Changing a minibinder against a TRCF domain-containing protein

The target is a TRCF domain-containing protein from Gammaproteobacteria, possibly just one domain of it.

Target sequence: MLREPAQNLFHITELKLEANALGIKKIDFGRHGGRILFGAKPNVDVEKIIALIQGEPKVYKMEGGDKLRVIKEMAEGEERVKTLGKILEMLV

Starting binder: DEDEELEEELEYLEELRDNYEDEDEFWELVPEKWKHIEQYPEYSKKFGKYFKKYIEISSQLKDKKLSVKKKIKLLREQIKIYRKMKRIVKKV

Predicted structure:
Amino acid sequence: MLREPAQNLFHITELKLEANALGIKKIDFGRHGGRILFGAKPNVDVEKIIALIQGEPKVYKMEGGDKLRVIKEMAEGEERVKTLGKILEMLV
Amino acid sequence: DEDEELEEELEYLEELRDNYEDEDEFWELVPEKWKHIEQYPEYSKKFGKYFKKYIEISSQLKDKKLSVKKKIKLLREQIKIYRKMKRIVKKV
């Protein structure tokens, strides 16, 4: 348990750097899902966003053209980190 | 007077923007139609370029220091970009 929180902290820092490189301005994940907001200098290919949505269309949706909506139960912080990691791996 | 005309135009353009930001049908249609759009590389390339610009403008519009004239200019450009993206989706 103590080792898992420390590993997650290092992993979270790494994920934040990856998100910043993609031009993501905000990541707002909670228990029942969340949103990823893209900022002024987006460095993401639309086809990669679409491929993510096509792979799991009940989980991922485009919202307002500048957000990726995530519809997924993520009660634990580890689940939120894992989901973010998967998303960023698909968008890089 | 000019200030009142600008405020009226801003309100009109913001209403148009709200309409297409809340248009779930269009944003959901993009991933559904993507396999057809990608068959025409010129369309998919143009869409990707328009999509990035759309996101850039959305982020710029969140700047609280924008003048009314600058907001109007950005909104007019974003509406044009939205219509270009919509035209591509409708062609396929």
């Amino acid at each position: 348990m103590l080792r898992e929180p420390a590993q997650n902290l290092f992993h979270i820092t790494e994920l934040k750097l990856e998100a910043n490189a993609l031009g993501i301005k905000k990541i707002d994940f909670g228990r029942h899902g969340g949103r990823i907001l893209f900022g002024a200098k987006p460095n993401v290919d639309v086809e990669k966003i679409i491929a993510l949505i096509q792979g799991e269309p009940k989980v991922y949706k485009m919202e307002g053209g500048d957000k990726l909506r995530v519809i997924k139960e993520m009660a634990e912080g580890e689940e939120r980190v894992k989901t973010l990691g998967k998303i960023l791996e698909m968008l890089v | 007077d000019e200030d009142e005309e600008l405020e009226e135009e801003l309100e009109y353009l913001e209403e148009l923007r709200d309409n297409y930001e809340d248009e779930d049908e269009f944003w959901e249609l993009v991933p559904e139609k993507w396999k057809h759009i990608e068959q025409y590389p010129e369309y998919s390339k143009k869409f990707g370029k328009y999509f990035k610009k759309y996101i850039e403008i959305s982020s710029q519009l969140k700047d609280k220091k924008l003048s009314v004239k600058k907001k109007i200019k950005l909104l007019r450009e974003q509406i044009k970009i939205y219509r270009k993206m919509k035209r591509i989706v409708k062609k396929v």

All structures and binding effects here are computed predictions, not bench measurements.

Trial 1 makes P31R+E56M in the binder. Pro31, in helix 2, rests against target Ile53 and Met62, while Glu56, in helix 3, lies against target loop residues Ala40 and Pro42. The pair is predicted to bind worse, so the starting design remains the incumbent. Arg31 keeps a backbone hydrogen bond to target Gln54 and still reaches Ile53, but leaves Met62, and Met56 only grazes target Ala40. Looser packing at either site could be responsible.

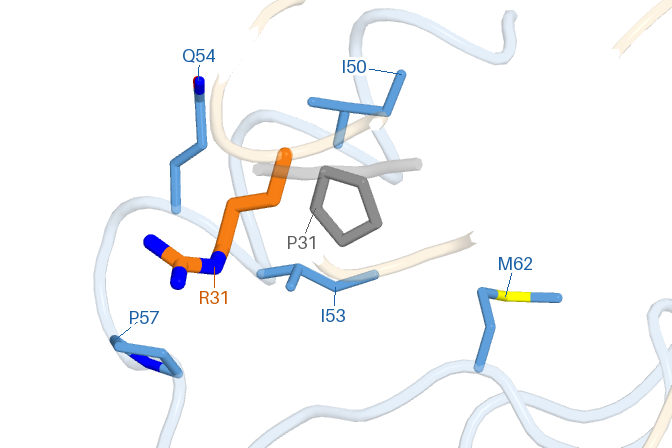
P31R beside target Ile53, Gln54 and Met62, with the old side chain gray, the new one orange and target residues blue. These views use one predicted model apiece and draw its polar contacts as dashes; the text goes by what most predictions agree on, which may be fewer bonds.

Trial 2 is E21F+S44R. The binder's loop residue Glu21 brushes target Gly64, and Ser44 in helix 3 has no lasting contact. This combination is predicted to be helpful and becomes the incumbent. Phe21 finds no steady partner, whereas Arg44 forms a salt bridge with target Glu47. A long, positive side chain reaching that acid is the likelier explanation, although neither change is tested alone.

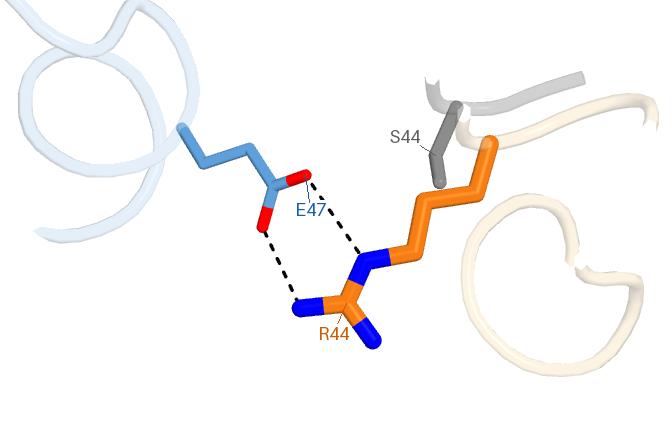
S44R with target Glu47.

Trial 3 tries G48L, where the binder's glycine hardly reaches target Val46. The variant is predicted to bind better, and the change is kept. Leu48 sits against Val46 and Glu47 on the target helix. It probably covers nonpolar surface that glycine leaves open, and leucine also favors a helical backbone.

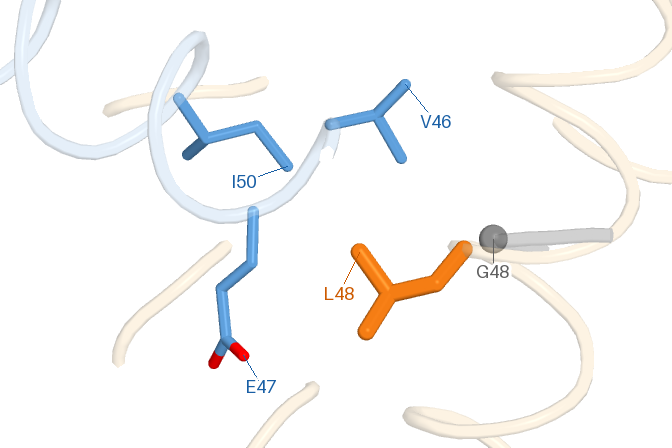
G48L with target Val46, Glu47 and Ile50.

Trial 4 combines S58R+K62S. Binder Ser58 lies against target Gly65 and Asp66, and Lys62 makes a salt bridge with that aspartate. The changes are predicted to be very harmful and are dropped. Arg58 takes over the bridge and hydrogen-bonds to the backbone of target Gly64, but approaches the target's positive Lys67. Ser62 bonds to target Lys25, and the binder shifts. Arginine's bulk and charge may fit poorly here, though its effect is not isolated.

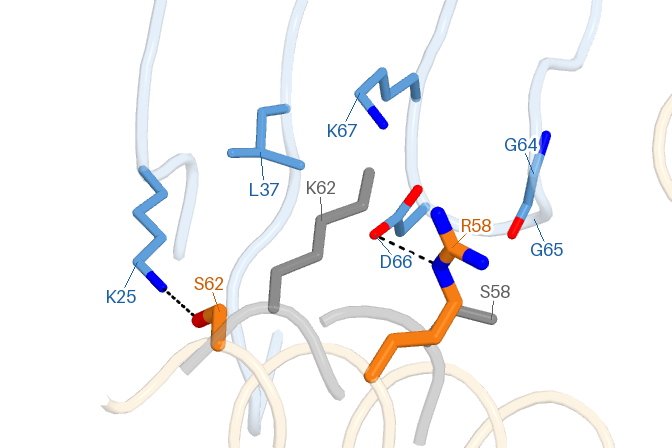
S58R+K62S with target Lys25, Gly64, Asp66 and Lys67.

Trial 5 is K35R+F51E. Binder Lys35 skims target Gln54, and Phe51 nestles among target Val46, Ile50 and Met62. This variant is predicted to bind far worse, and it cannot be placed reliably on the target. The likely cause is the cost of burying a carboxylate in a hydrophobic patch, since the lysine-to-arginine swap is conservative.

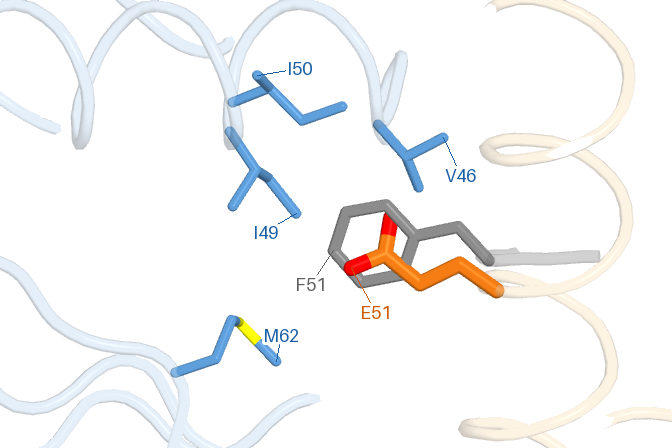
F51E laid onto the incumbent's pose, with target Val46, Ile49, Ile50 and Met62.

Trial 6 makes E23T+E56Q. Binder Glu23 hydrogen-bonds to the backbone of target Gly65, and Glu56 contacts target Ala40 and Pro42. Together the changes are predicted to be strongly harmful. Thr23 has no stable contact, and Gln56 only skims its former partners. Either loss may matter, but weaker contact at position 56 echoes trial 1.

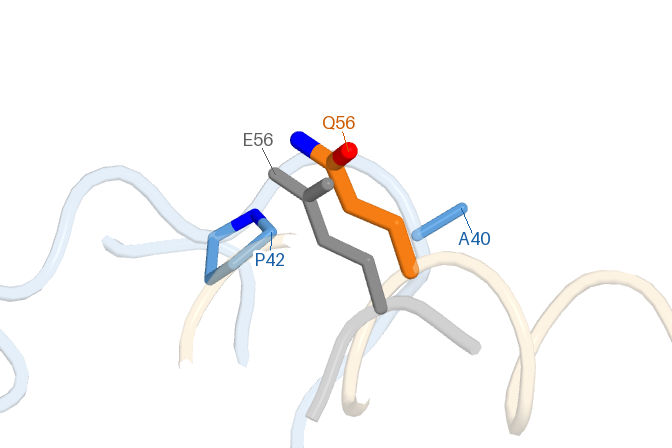
E56Q with target Ala40 and Pro42.

Trial 7, E38G+R44Y, changes two binder residues near target Glu47: Glu38, which shares its charge, and Arg44, which pairs with it. The result is predicted to bind much worse, with no dependable binding geometry. Any relief from charge repulsion may be outweighed by losing the salt bridge, or by glycine loosening helix 2.

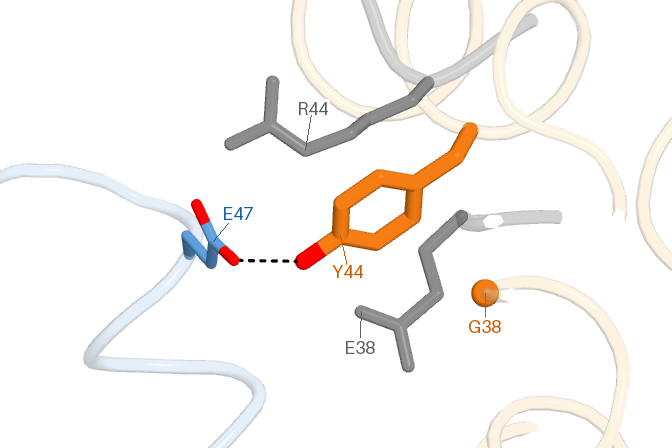
E38G+R44Y with target Glu47.

Trial 8 is E23L+F51V+K62D. In the incumbent, Glu23 bonds to target Gly65, Phe51 covers target Val46, Ile50 and Met62, and Lys62 pairs with target Asp66. The set is predicted to be harmful and is discarded. Leu23 touches target Gly64, Val51 reaches only target Val46, and Asp62 sits near the like-charged Asp66. Valine plausibly underfills the hydrophobic patch, but the three effects cannot be separated here.

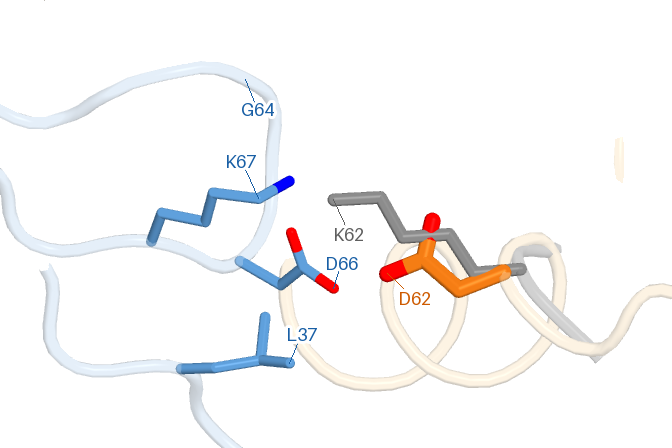
K62D with target Gly64, Asp66 and Lys67.

Trial 9 is P31F+K52H+Y54A. Binder Pro31 contacts target Ile53 and Gln54, Lys52 meets target Val46, and Tyr54 lies over target Gly65. The new design is predicted to bind better, so all three changes carry forward. Phe31 keeps proline's contacts and adds target Ile50. His52 stays on Val46 while packing against target Pro42 and hydrogen-bonding to its backbone. Ala54 scarcely reaches Gly65. The new rings may more than repay the lost tyrosine, though no single change can take the credit.

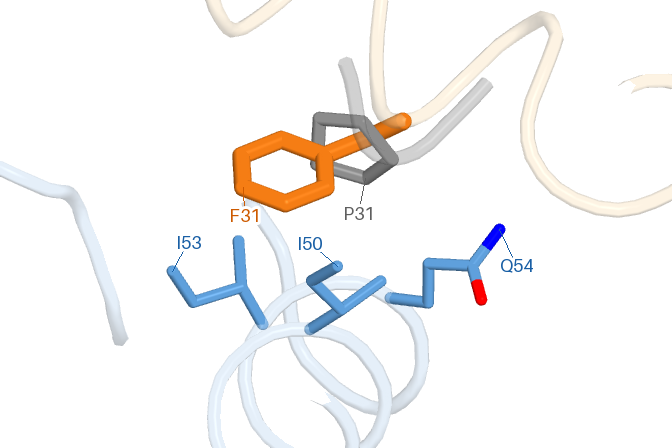
P31F with target Ile50, Ile53 and Gln54.

Trial 10 tries W34Y+S58G. Binder Trp34 spans target Glu47, Ile50 and Gln54, and Ser58 touches target Gly65 and Asp66. The pair is predicted to be harmless but brings no gain, so the incumbent stays. Tyr34 still lies against Glu47 and Ile50 and adds a hydrogen bond to Glu47, while Gly58 makes only glancing contact. Apparently another aromatic ring can serve at 34, and position 58 needs little side chain.

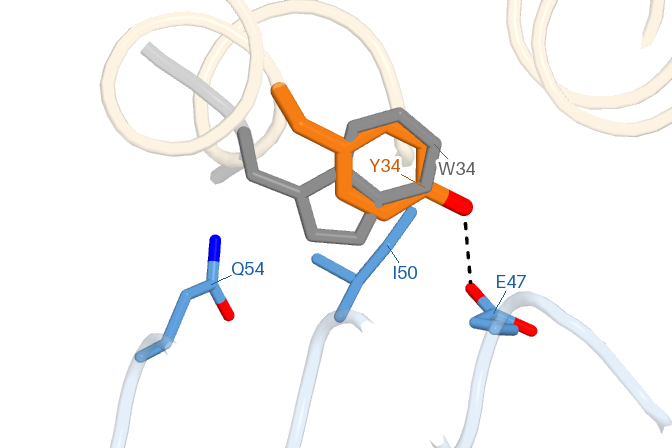
W34Y with target Glu47, Ile50 and Gln54.

Trial 11 makes E23P+S59A. Binder Glu23 now touches target Glu63 and hydrogen-bonds to the backbone of Gly64 and Gly65. Binder Ser59 bonds to the target backbone at Phe38, Gly39 and Ala40. The variant is predicted to bind about as well and is not adopted. Those hydrogen bonds disappear, with Pro23 just brushing Gly64 and Ala59 still fitting against Gly39 and Ala40. Perhaps the bonds give little net benefit because water can satisfy the same groups.

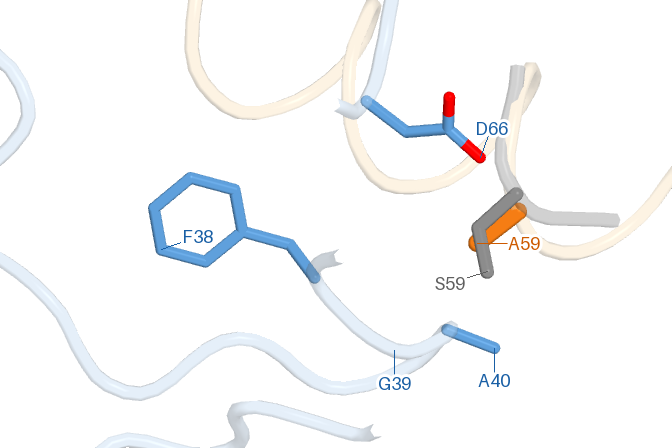
S59A with target Phe38, Gly39 and Ala40.

Trial 12 is F51Y alone, at a binder ring now surrounded by target Val46, Ile49, Ile50 and Met62. Adding the hydroxyl is predicted to be severely harmful, and no trustworthy complex emerges. The patch probably offers neither room nor a hydrogen-bond partner for it. Along with the glutamate and valine variants, this suggests a need for a large, wholly nonpolar side chain.

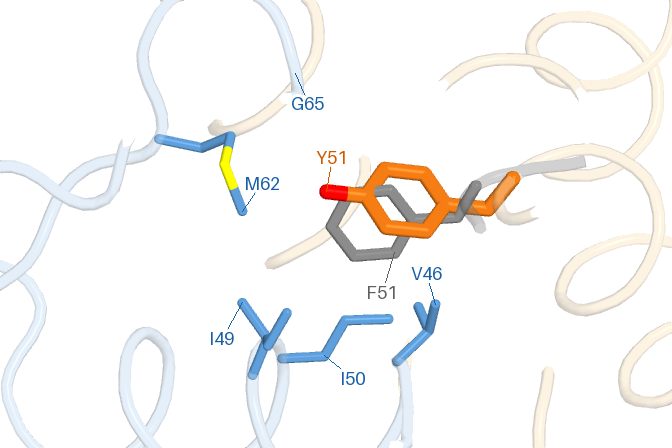
F51Y with target Val46, Ile49, Ile50 and Met62.

Trial 13 combines R44A+E56N. Binder Arg44 bridges to target Glu47, and Glu56 leans on target Pro42. The design is predicted to bind far worse, and its placement is uncertain. Alanine cannot form the bridge, and the shorter asparagine may miss Pro42. Both positions figure in earlier setbacks, so either could be responsible.

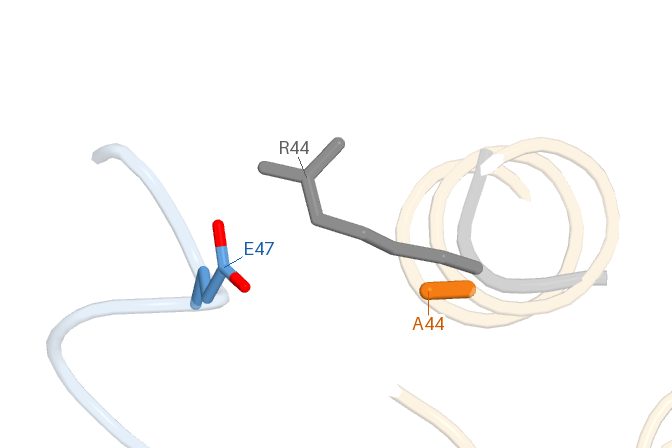
R44A laid onto the incumbent's pose, with target Glu47.

Trial 14 is E23Q+E38D. Binder Glu23 engages target Glu63 through Gly65, and Glu38 lies near target Glu47. Though chemically mild, these changes are predicted to be very harmful, leaving no reliable structure to inspect. The incumbent's contacts do not explain this, especially as proline is tolerated at 23 in trial 11.

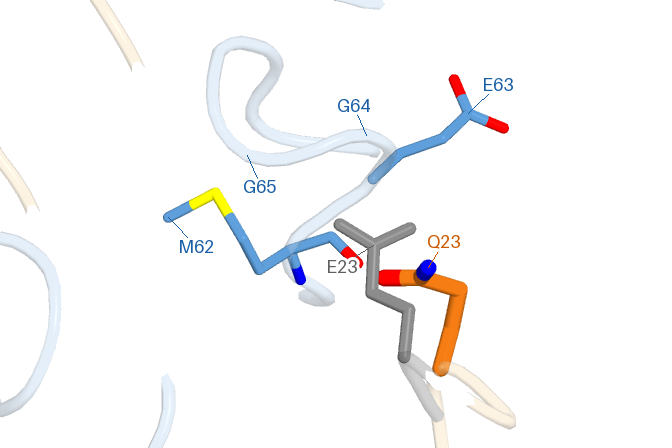
E23Q with target Glu63, Gly64 and Gly65.

Trial 15 makes R44N+S59I. Binder Arg44 pairs with target Glu47, and Ser59 tucks against target Gly39 and Ala40. This pair is predicted to bind much worse, with no clear docking arrangement. Asparagine lacks arginine's reach and charge, and branched isoleucine may crowd a spot that accepts serine or alanine.

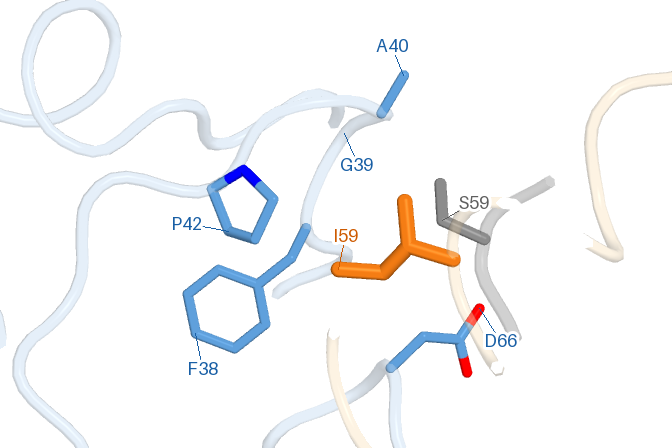
S59I with target Phe38, Gly39 and Ala40.

Trial 16 tests K62D by itself. Binder Lys62 forms a salt bridge with target Asp66 but also sits near target Lys67. Reversing the charge is predicted to be harmless, without improving on the incumbent, which stays. Asp62 bridges to Lys67 and sits near Asp66, so attraction and repulsion seem simply to trade places. That points to the other two changes as the trouble in trial 8.

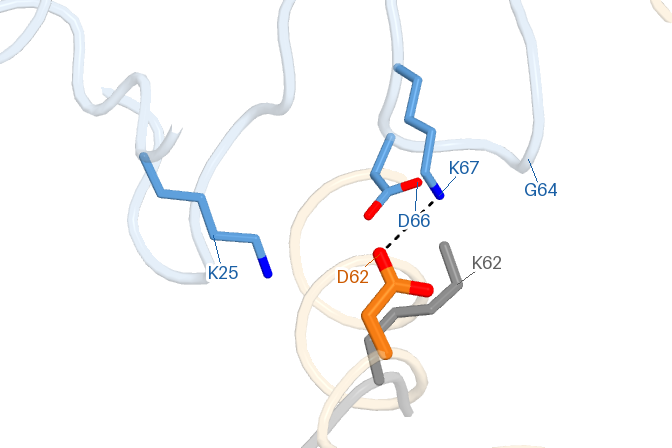
K62D with target Lys25, Asp66 and Lys67.

The best design overall comes from trial 9. It carries E21F+P31F+S44R+G48L+K52H+Y54A and is predicted to bind far better than the start, with a confidently modelled interface.

Final binder: DEDEELEEELEYLEELRDNYFDEDEFWELVFEKWKHIEQYPEYRKKFLKYFHKAIEISSQLKDKKLSVKKKIKLLREQIKIYRKMKRIVKKV

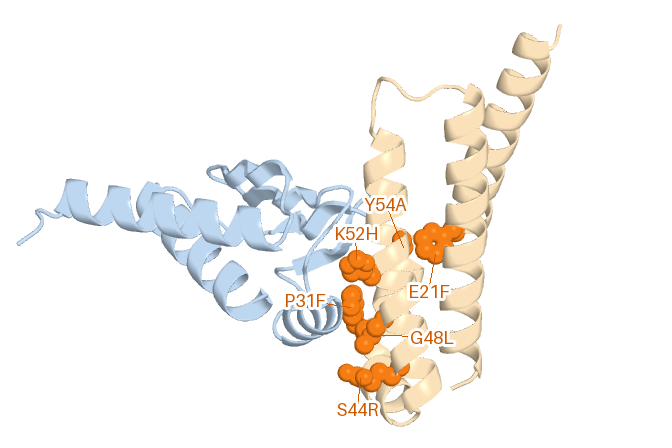
The final complex, with the target pale blue, the binder pale orange and side chains that differ from the start as orange spheres.

The predictions favor a binder that covers the target's hydrophobic surface at Val46, Ile49, Ile50, Ile53 and Met62. The clearest evidence, from single changes, supports phenylalanine at binder position 51 and leucine at 48. Binder Trp27, Phe31 and an aromatic residue at 34 complete that cover. Around it, the favored design pairs Arg44 with target Glu47 and sets His52 and Glu56 against target Pro42, although the support for these comes only from combined changes.

Small side chains appear to suit binder positions 58 and 59, which lie close to the target backbone, while 62 accepts either charge. The predictions argue against polar or smaller residues at 51, bulk at 58 or 59, and replacing Arg44 or Glu56. Binder Glu38 also deserves caution: it looks repulsive beside target Glu47, yet both variants that alter it are predicted to bind far worse.